# Fitting a minibinder to muconolactone delta-isomerase

The surface that concerns us lies on muconolactone delta-isomerase from Kribbella sp. VKM Ac-2566. It joins the beginning of a helix, where nonpolar side chains sit among charged ones, to a nearby loop. A minibinder of 78 residues was modelled across both. All the structures you will hear about were computed, as was every verdict on whether binding rose, fell or held; nothing was measured.

The target: MKFLAVVSPRAGVGLAELAPLRRAEADYVWSHYVTGVVREFYHRTDKLGAVLILEIDDAQTGHRVLDGLPMLQAGLLTYELLSLAPFTLIADLFGDDAEAEA

The starting binder: GPRSPRENYREEQRLEDRLYSLLAQLRDADGDKELAARLHAEVLSTIAQLRALGPRFWNPIMGDIAEEEADEFFEANQ

Structure prediction before any mutation:
Amino acid sequence: MKFLAVVSPRAGVGLAELAPLRRAEADYVWSHYVTGVVREFYHRTDKLGAVLILEIDDAQTGHRVLDGLPMLQAGLLTYELLSLAPFTLIADLFGDDAEAEA
Amino acid sequence: GPRSPRENYREEQRLEDRLYSLLAQLRDADGDKELAARLHAEVLSTIAQLRALGPRFWNPIMGDIAEEEADEFFEANQ
Repeated sequence: MKFLAVVSPRAGVGLAELAPLRRAEADYVWSHYVTGVVREFYHRTDKLGAVLILEIDDAQTGHRVLDGLPMLQAGLLTYELLSLAPFTLIADLFGDDAEAEA
Repeated sequence: GPRSPRENYREEQRLEDRLYSLLAQLRDADGDKELAARLHAEVLSTIAQLRALGPRFWNPIMGDIAEEEADEFFEANQ
């Protein structure tokens, strides 16, 4: 299943507090990318934060993965974890004989 | 000649490491106004060099955030 993780610094946390942990954070994310648990990783361009796409079996696994992030372990971040389903409306574009004005 | 994408990536990494080191030193300047002014100028110069690489190599929001933090740390040492 796909999950969206939106990761943000807690109030008052800035670059100077995050910077010492950035290597450990990157190593953690990369190790989970190698195993296929993290599928994509991004920084936001609208504010300080990150977005992860997870491929996991359930939300409980997602919480365990996110809670293991070094910057979360240090109490510097918070996150939102959103369960995703396929965008099934796209299937309306395909089929042998789409129901139409015909 | 023009810098390759690999060279730009390596330059981004060097400049970002320098930026974070300078920000930490500025935060920790302990009321030393002369040191804080020098570090603040070095932070702003480093941000300018990172911006010059372009948004492909360095997230544009990081410059705005780093400038705000540097200004806050500088004022705290006045």

From the binder's first helix, D17 formed a salt bridge with target R22, while Y20, L23 and R27 lay along the target helix. N59, in a binder loop, and I61, in the third helix, met the target loop. Further along that third helix, M62, I65, E69 and F73 faced the region around target L15, A16 and L48.

At each step, a script made one substitution in the reference, meaning the best design up to that point.

## 1. E69W

Under E69W, the predicted interface became weaker, and the reference stayed. The glutamate, in the binder's third helix, had rested against target G14 and L15 and hydrogen-bonded to the backbone of L15 and A16, despite the like charge of target E17 nearby. With tryptophan, the binder could not be placed reliably. A carboxylate suits the free backbone NH groups at the start of a helix, and tryptophan probably could not fill that role.

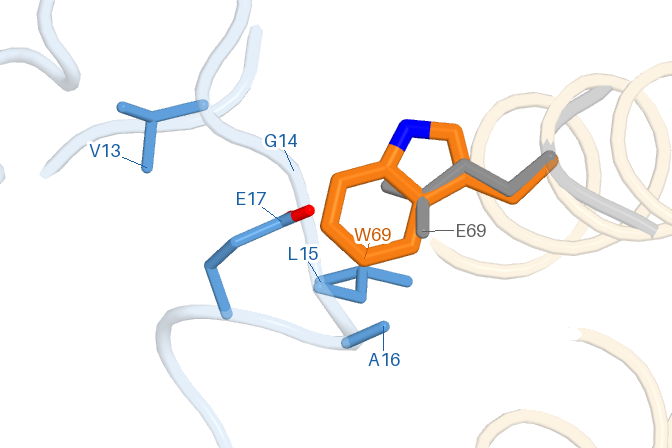
E69W overlaid on the earlier pose near target G14, L15, A16 and E17, with the old side chain gray, the new one orange and target residues blue. These views use one predicted model apiece and draw its polar contacts as dashes; a bond that most other predictions lack is treated as absent in the text.

## 2. M62I

For M62I, the computed change in binding was an increase, and this design became the reference. Methionine had reached from the third helix to target L15 and L48, whereas isoleucine touched only L15. The contacts alone do not explain the gain, though a less flexible side chain may have settled against the leucine at lower cost.

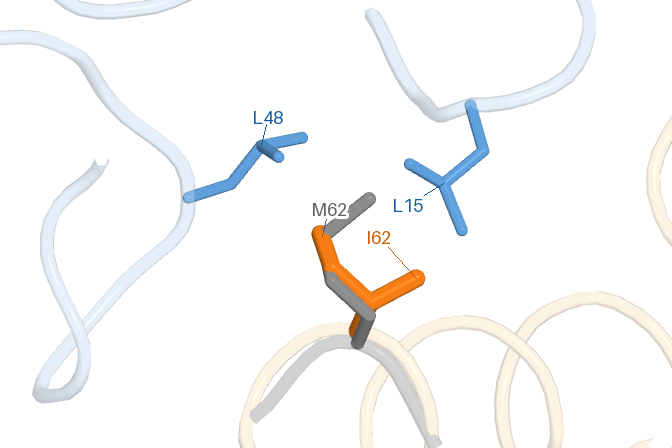
M62I with target L15 and L48.

## 3. Y20N

Y20N was, by prediction, a severe impairment, and we left it behind. The tyrosine in the binder's first helix had spread across target L15, A19 and R22. With asparagine, the model found no convincing arrangement of the complex. I would infer that a small amide could not replace a broad ring, which can cover nonpolar groups and lie alongside an arginine.

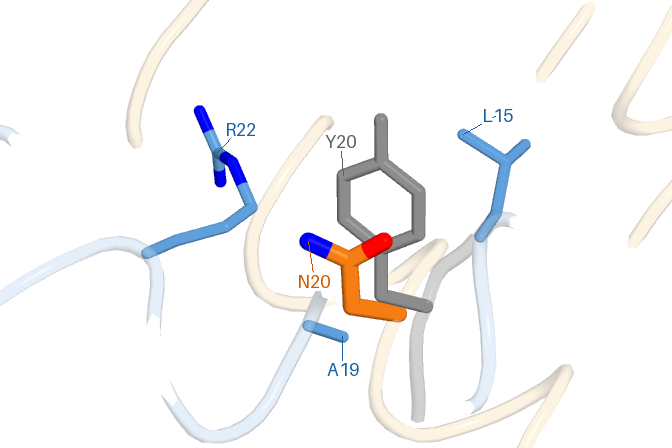
Y20N with target L15, A19 and R22.

## 4. F73L

Introduced into the reference, F73L produced a loss in predicted binding and was dropped. Phenylalanine, late in the third helix, had covered target A16; with leucine, the binder's position became uncertain. Both side chains are hydrophobic, so the ring's reach or flat shape probably mattered against so small a partner.

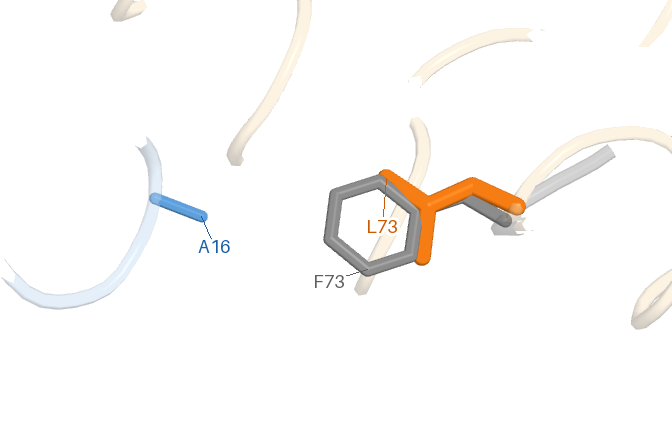
F73L with target A16.

## 5. E69L

When we put E69L into the binder, predicted affinity fell sharply, so the glutamate stayed. No dependable pose emerged. Leucine is near glutamate in size and could in principle touch target G14 and L15, but its side chain cannot accept hydrogen bonds from the backbone of L15 and A16. That suggested the tryptophan's trouble had been more than bulk.

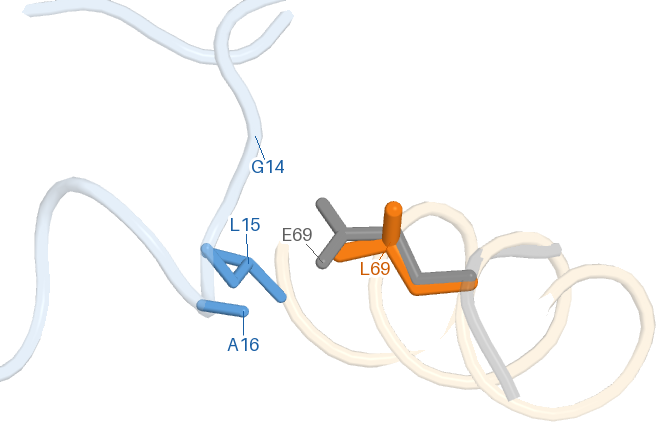
E69L overlaid on the earlier pose, with target G14, L15 and A16.

## 6. I61E

With I61E included, the binder was predicted to fall far short of the reference, and it was set aside. Isoleucine, early in the third helix, had nestled against target T45, D46 and K47. The glutamate variant had no trustworthy placement. You might have expected it to pair with K47, but lost nonpolar contact and a negative charge near D46 plausibly outweighed that possibility.

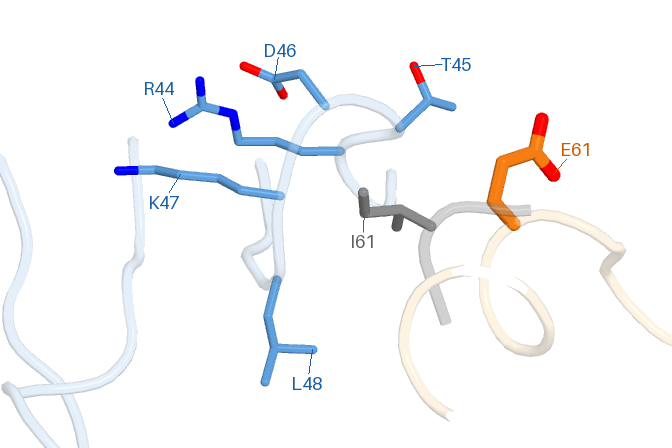
I61E with the target loop from R44 to L48.

## 7. I61F

Under I61F, the modelled interface became neither stronger nor weaker, and we kept isoleucine. Of the old partners, target T45, D46 and K47, the ring retained only T45. Binder N59 also lost its hold on target R44 and T45. Meanwhile, binder L23 met target A16, and binder R27 formed a salt bridge with target E17. Gains along the target helix seem to have offset losses at the loop.

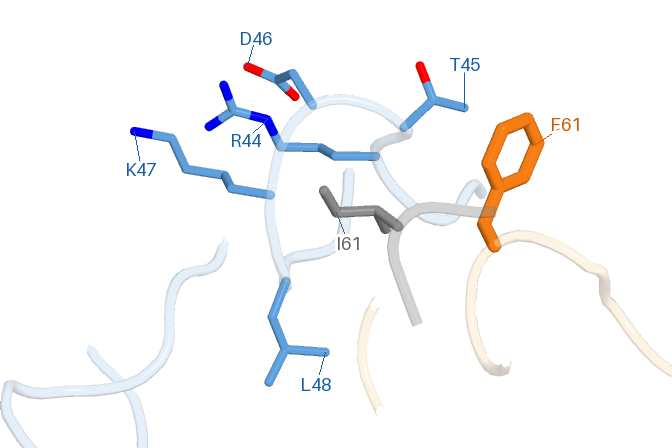
I61F with the target loop from R44 to L48.

## 8. E69R

For E69R, the computed change in binding was a large decrease, and the reference stood. Reversing the charge might look attractive with target E17 so close, yet the complex had no well-defined pose. Arginine donates hydrogen bonds, so it was presumably a poor match for the backbone donors of target L15 and A16 that glutamate had engaged.

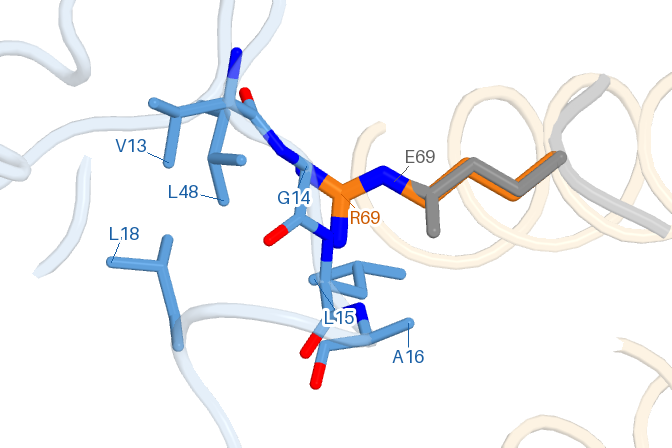
E69R overlaid on the earlier pose, with target V13 to A16, L18 and L48.

## 9. I65Q

I65Q came out as a large predicted improvement and became the reference. In the third helix, isoleucine had leaned on target L15 and L48, and glutamine leaned on the same residues. The contacts therefore leave the gain unexplained. Glutamine's methylene groups may have preserved the packing while its amide suited a partly exposed spot. It also generally fits a helix better than isoleucine does.

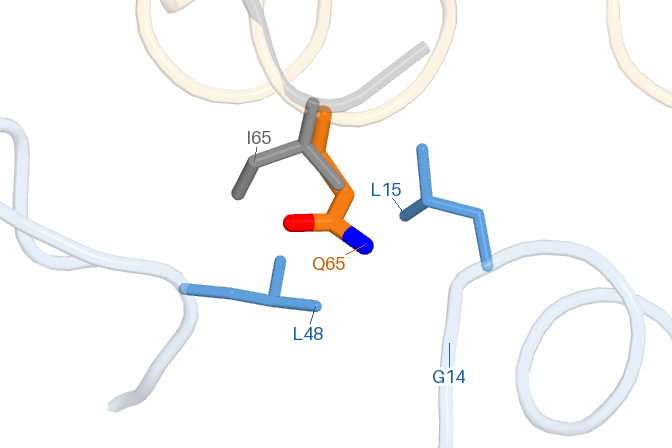
I65Q with target G14, L15 and L48.

## 10. E69R

Introduced into the reference that now carried Q65, E69R produced a large loss in predicted binding and was discarded. Here the glutamate no longer sat close to target E17, but it still touched G14 and L15 and bonded to the backbone of L15 and A16. Arginine again left the placement unresolved, suggesting that the design still depended on those bonds.

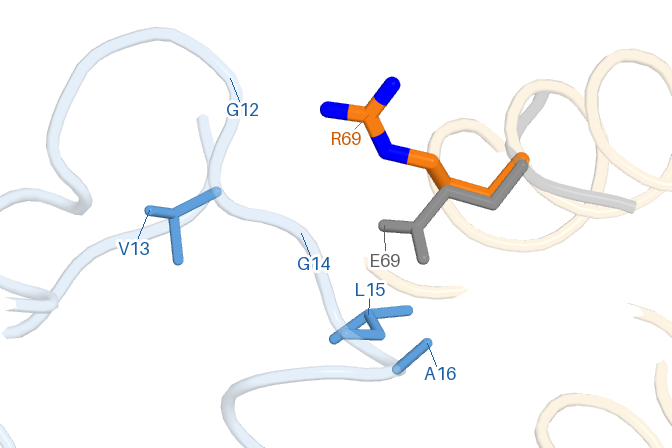
E69R overlaid on the earlier pose, with target G12 to A16.

## 11. I62F

When we put I62F into the binder, predicted affinity held, and isoleucine remained. Phenylalanine gave up target L15 and reached H43 and L48 instead. Elsewhere, binder L23 gained contact with target A16, while binder I61 lost contact with target D46. There was apparently room for a ring, but it traded partners without a net benefit.

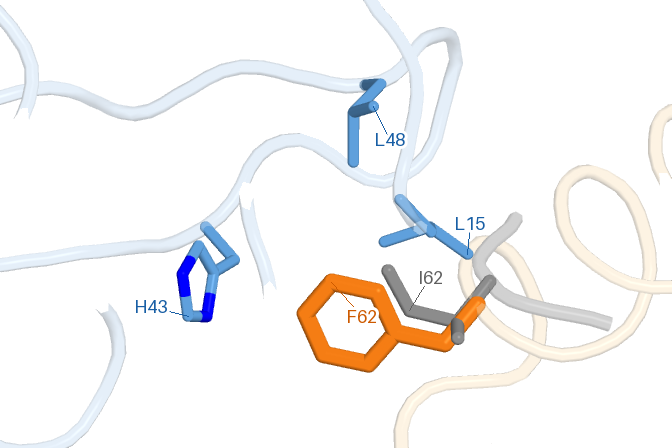
I62F with target L15, H43 and L48.

## 12. N59P

With N59P included, the binder was expected to underperform the reference, so we moved on without it. From its loop, asparagine had hydrogen-bonded to the backbone of target R44 and rested against T45. Proline merely grazed target H43. The missing bond is a likely cause, although proline's rigid ring may also have reshaped the binder loop.

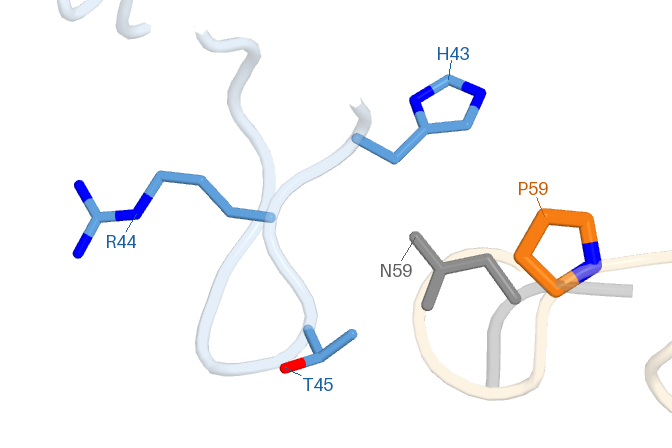
N59P with target H43, R44 and T45.

## 13. R27K

Under R27K, the predicted interface stayed about as strong, and the reference was unchanged. Arginine, in the first helix, had lain against target A16; lysine formed a salt bridge with target E17 instead. Exposed charge pairs compete with water, so this one may have been worth no more than the contact it replaced.

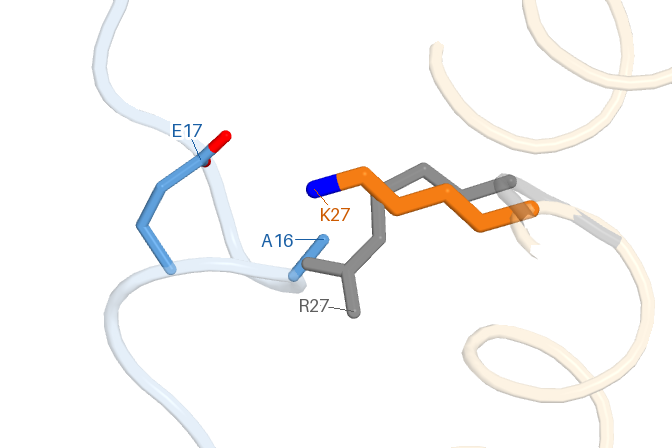
R27K with target A16 and E17.

## 14. I61M

For I61M, the computed change in binding was a decrease, and it was not kept. Methionine retained isoleucine's contacts with target T45 and K47 but exchanged D46 for L48. Being hydrophobic was evidently not enough. Isoleucine and phenylalanine are both less flexible than methionine, which may be why they fared better here.

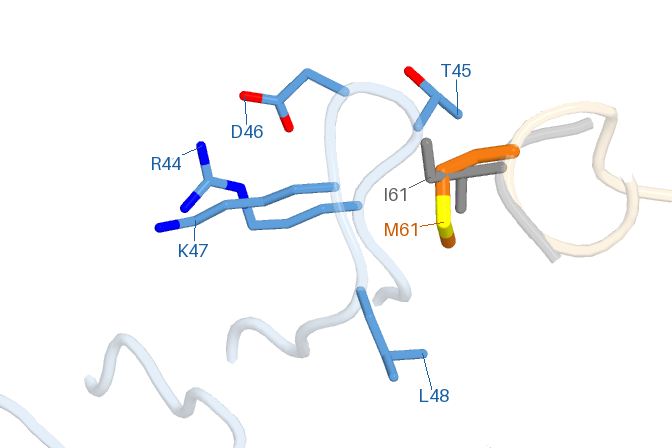
I61M with the target loop from R44 to L48.

## 15. Y20Q

Y20Q registered as a major predicted impairment, so tyrosine stayed. Glutamine still reached target A19 and R22 but lost L15. Together with the asparagine result, this suggested that an amide of either length could not stand in for the ring, perhaps because it left L15 less well covered.

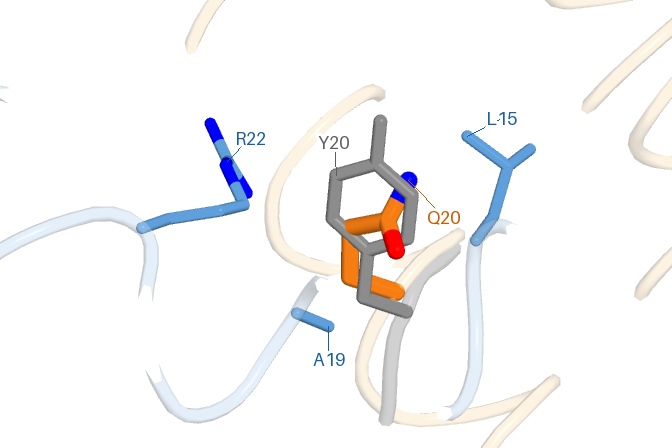
Y20Q with target L15, A19 and R22.

## 16. A24V

Introduced into the reference, A24V produced a gain in predicted binding and was carried forward. Alanine, in the first helix, had made no lasting contact with the target. Valine reached target A16, and binder L23 recovered a contact with target L15 that had lapsed since the start. The extra methyl groups probably filled a small gap between the helices.

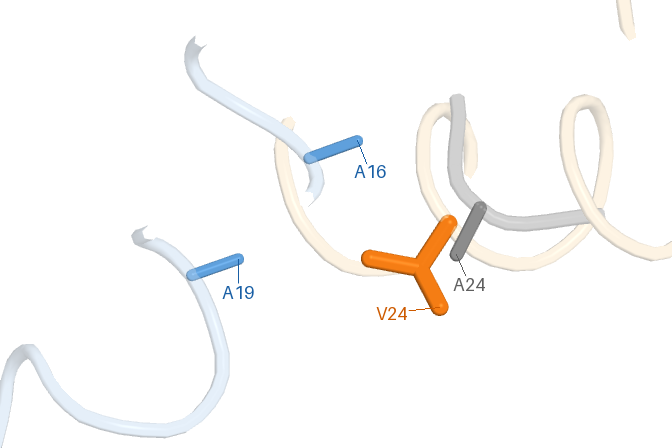
A24V with target A16 and A19.

## 17. E72A

When we put E72A into the binder, predicted affinity stayed about level, and we retained the reference. Neither glutamate nor alanine at this third-helix position made persistent contact with the target. That probably explains why removing this carboxylate mattered so little, when E69, just one turn away, was so sensitive.

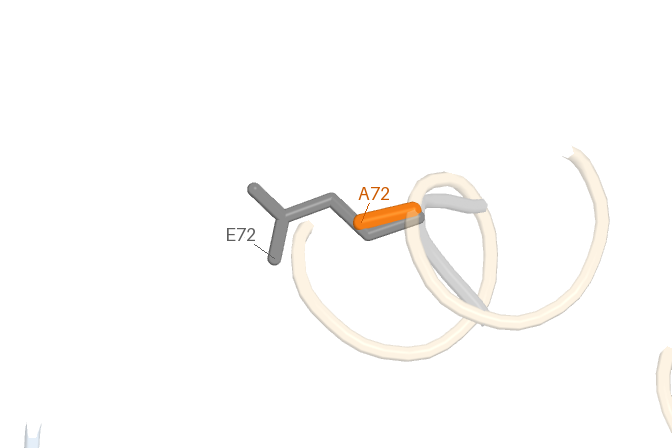
E72A, with no target residue near enough to be drawn.

## What this target wants from a binder

The best design came from step 16 and carried M62I, I65Q and A24V. It was predicted to bind far better than the starting binder, with a confidently modelled interface.

Its sequence: GPRSPRENYREEQRLEDRLYSLLVQLRDADGDKELAARLHAEVLSTIAQLRALGPRFWNPIIGDQAEEEADEFFEANQ

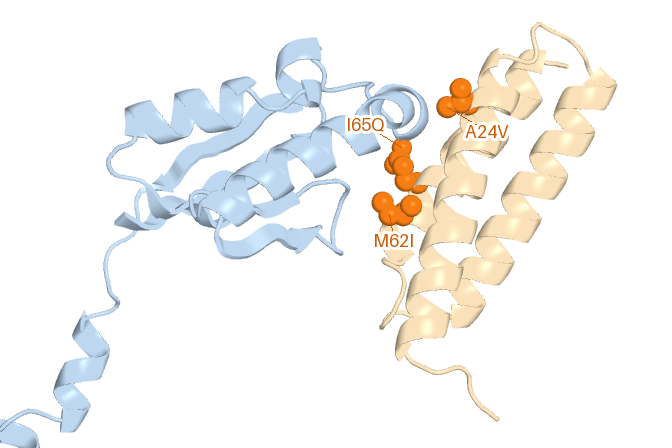
The final complex, with the target pale blue, the binder pale orange and the side chains that differ from the start as orange spheres.

The predictions favored surrounding target L15 and A16 with close-fitting side chains while satisfying their backbone. For the backbone bonds, they favored glutamate at binder position 69 over tryptophan, leucine or arginine. For the cover, they favored aromatic rings at binder positions 20 and 73, and valine over alanine at 24. Amides at 20 and leucine at 73 were changes to avoid.

Between target L15 and L48, the predictions strongly preferred glutamine to isoleucine at binder position 65, so a nonpolar neighborhood did not always call for a nonpolar residue. At binder position 62, isoleucine did better than methionine, and phenylalanine did about as well as isoleucine.

At the target loop, they favored binder N59, with its bond to the backbone of R44, over proline. Binder position 61 did best with isoleucine or phenylalanine, worse with methionine and far worse with glutamate.

Finally, binder E16 and D17 both paired with target R22 in the last model, though neither was varied. Binder position 27 tolerated lysine, and position 72 tolerated alanine. A new salt bridge to target E17 brought no net predicted gain, so I would look first to the backbone hydrogen bonds and the fit around target L15 and A16.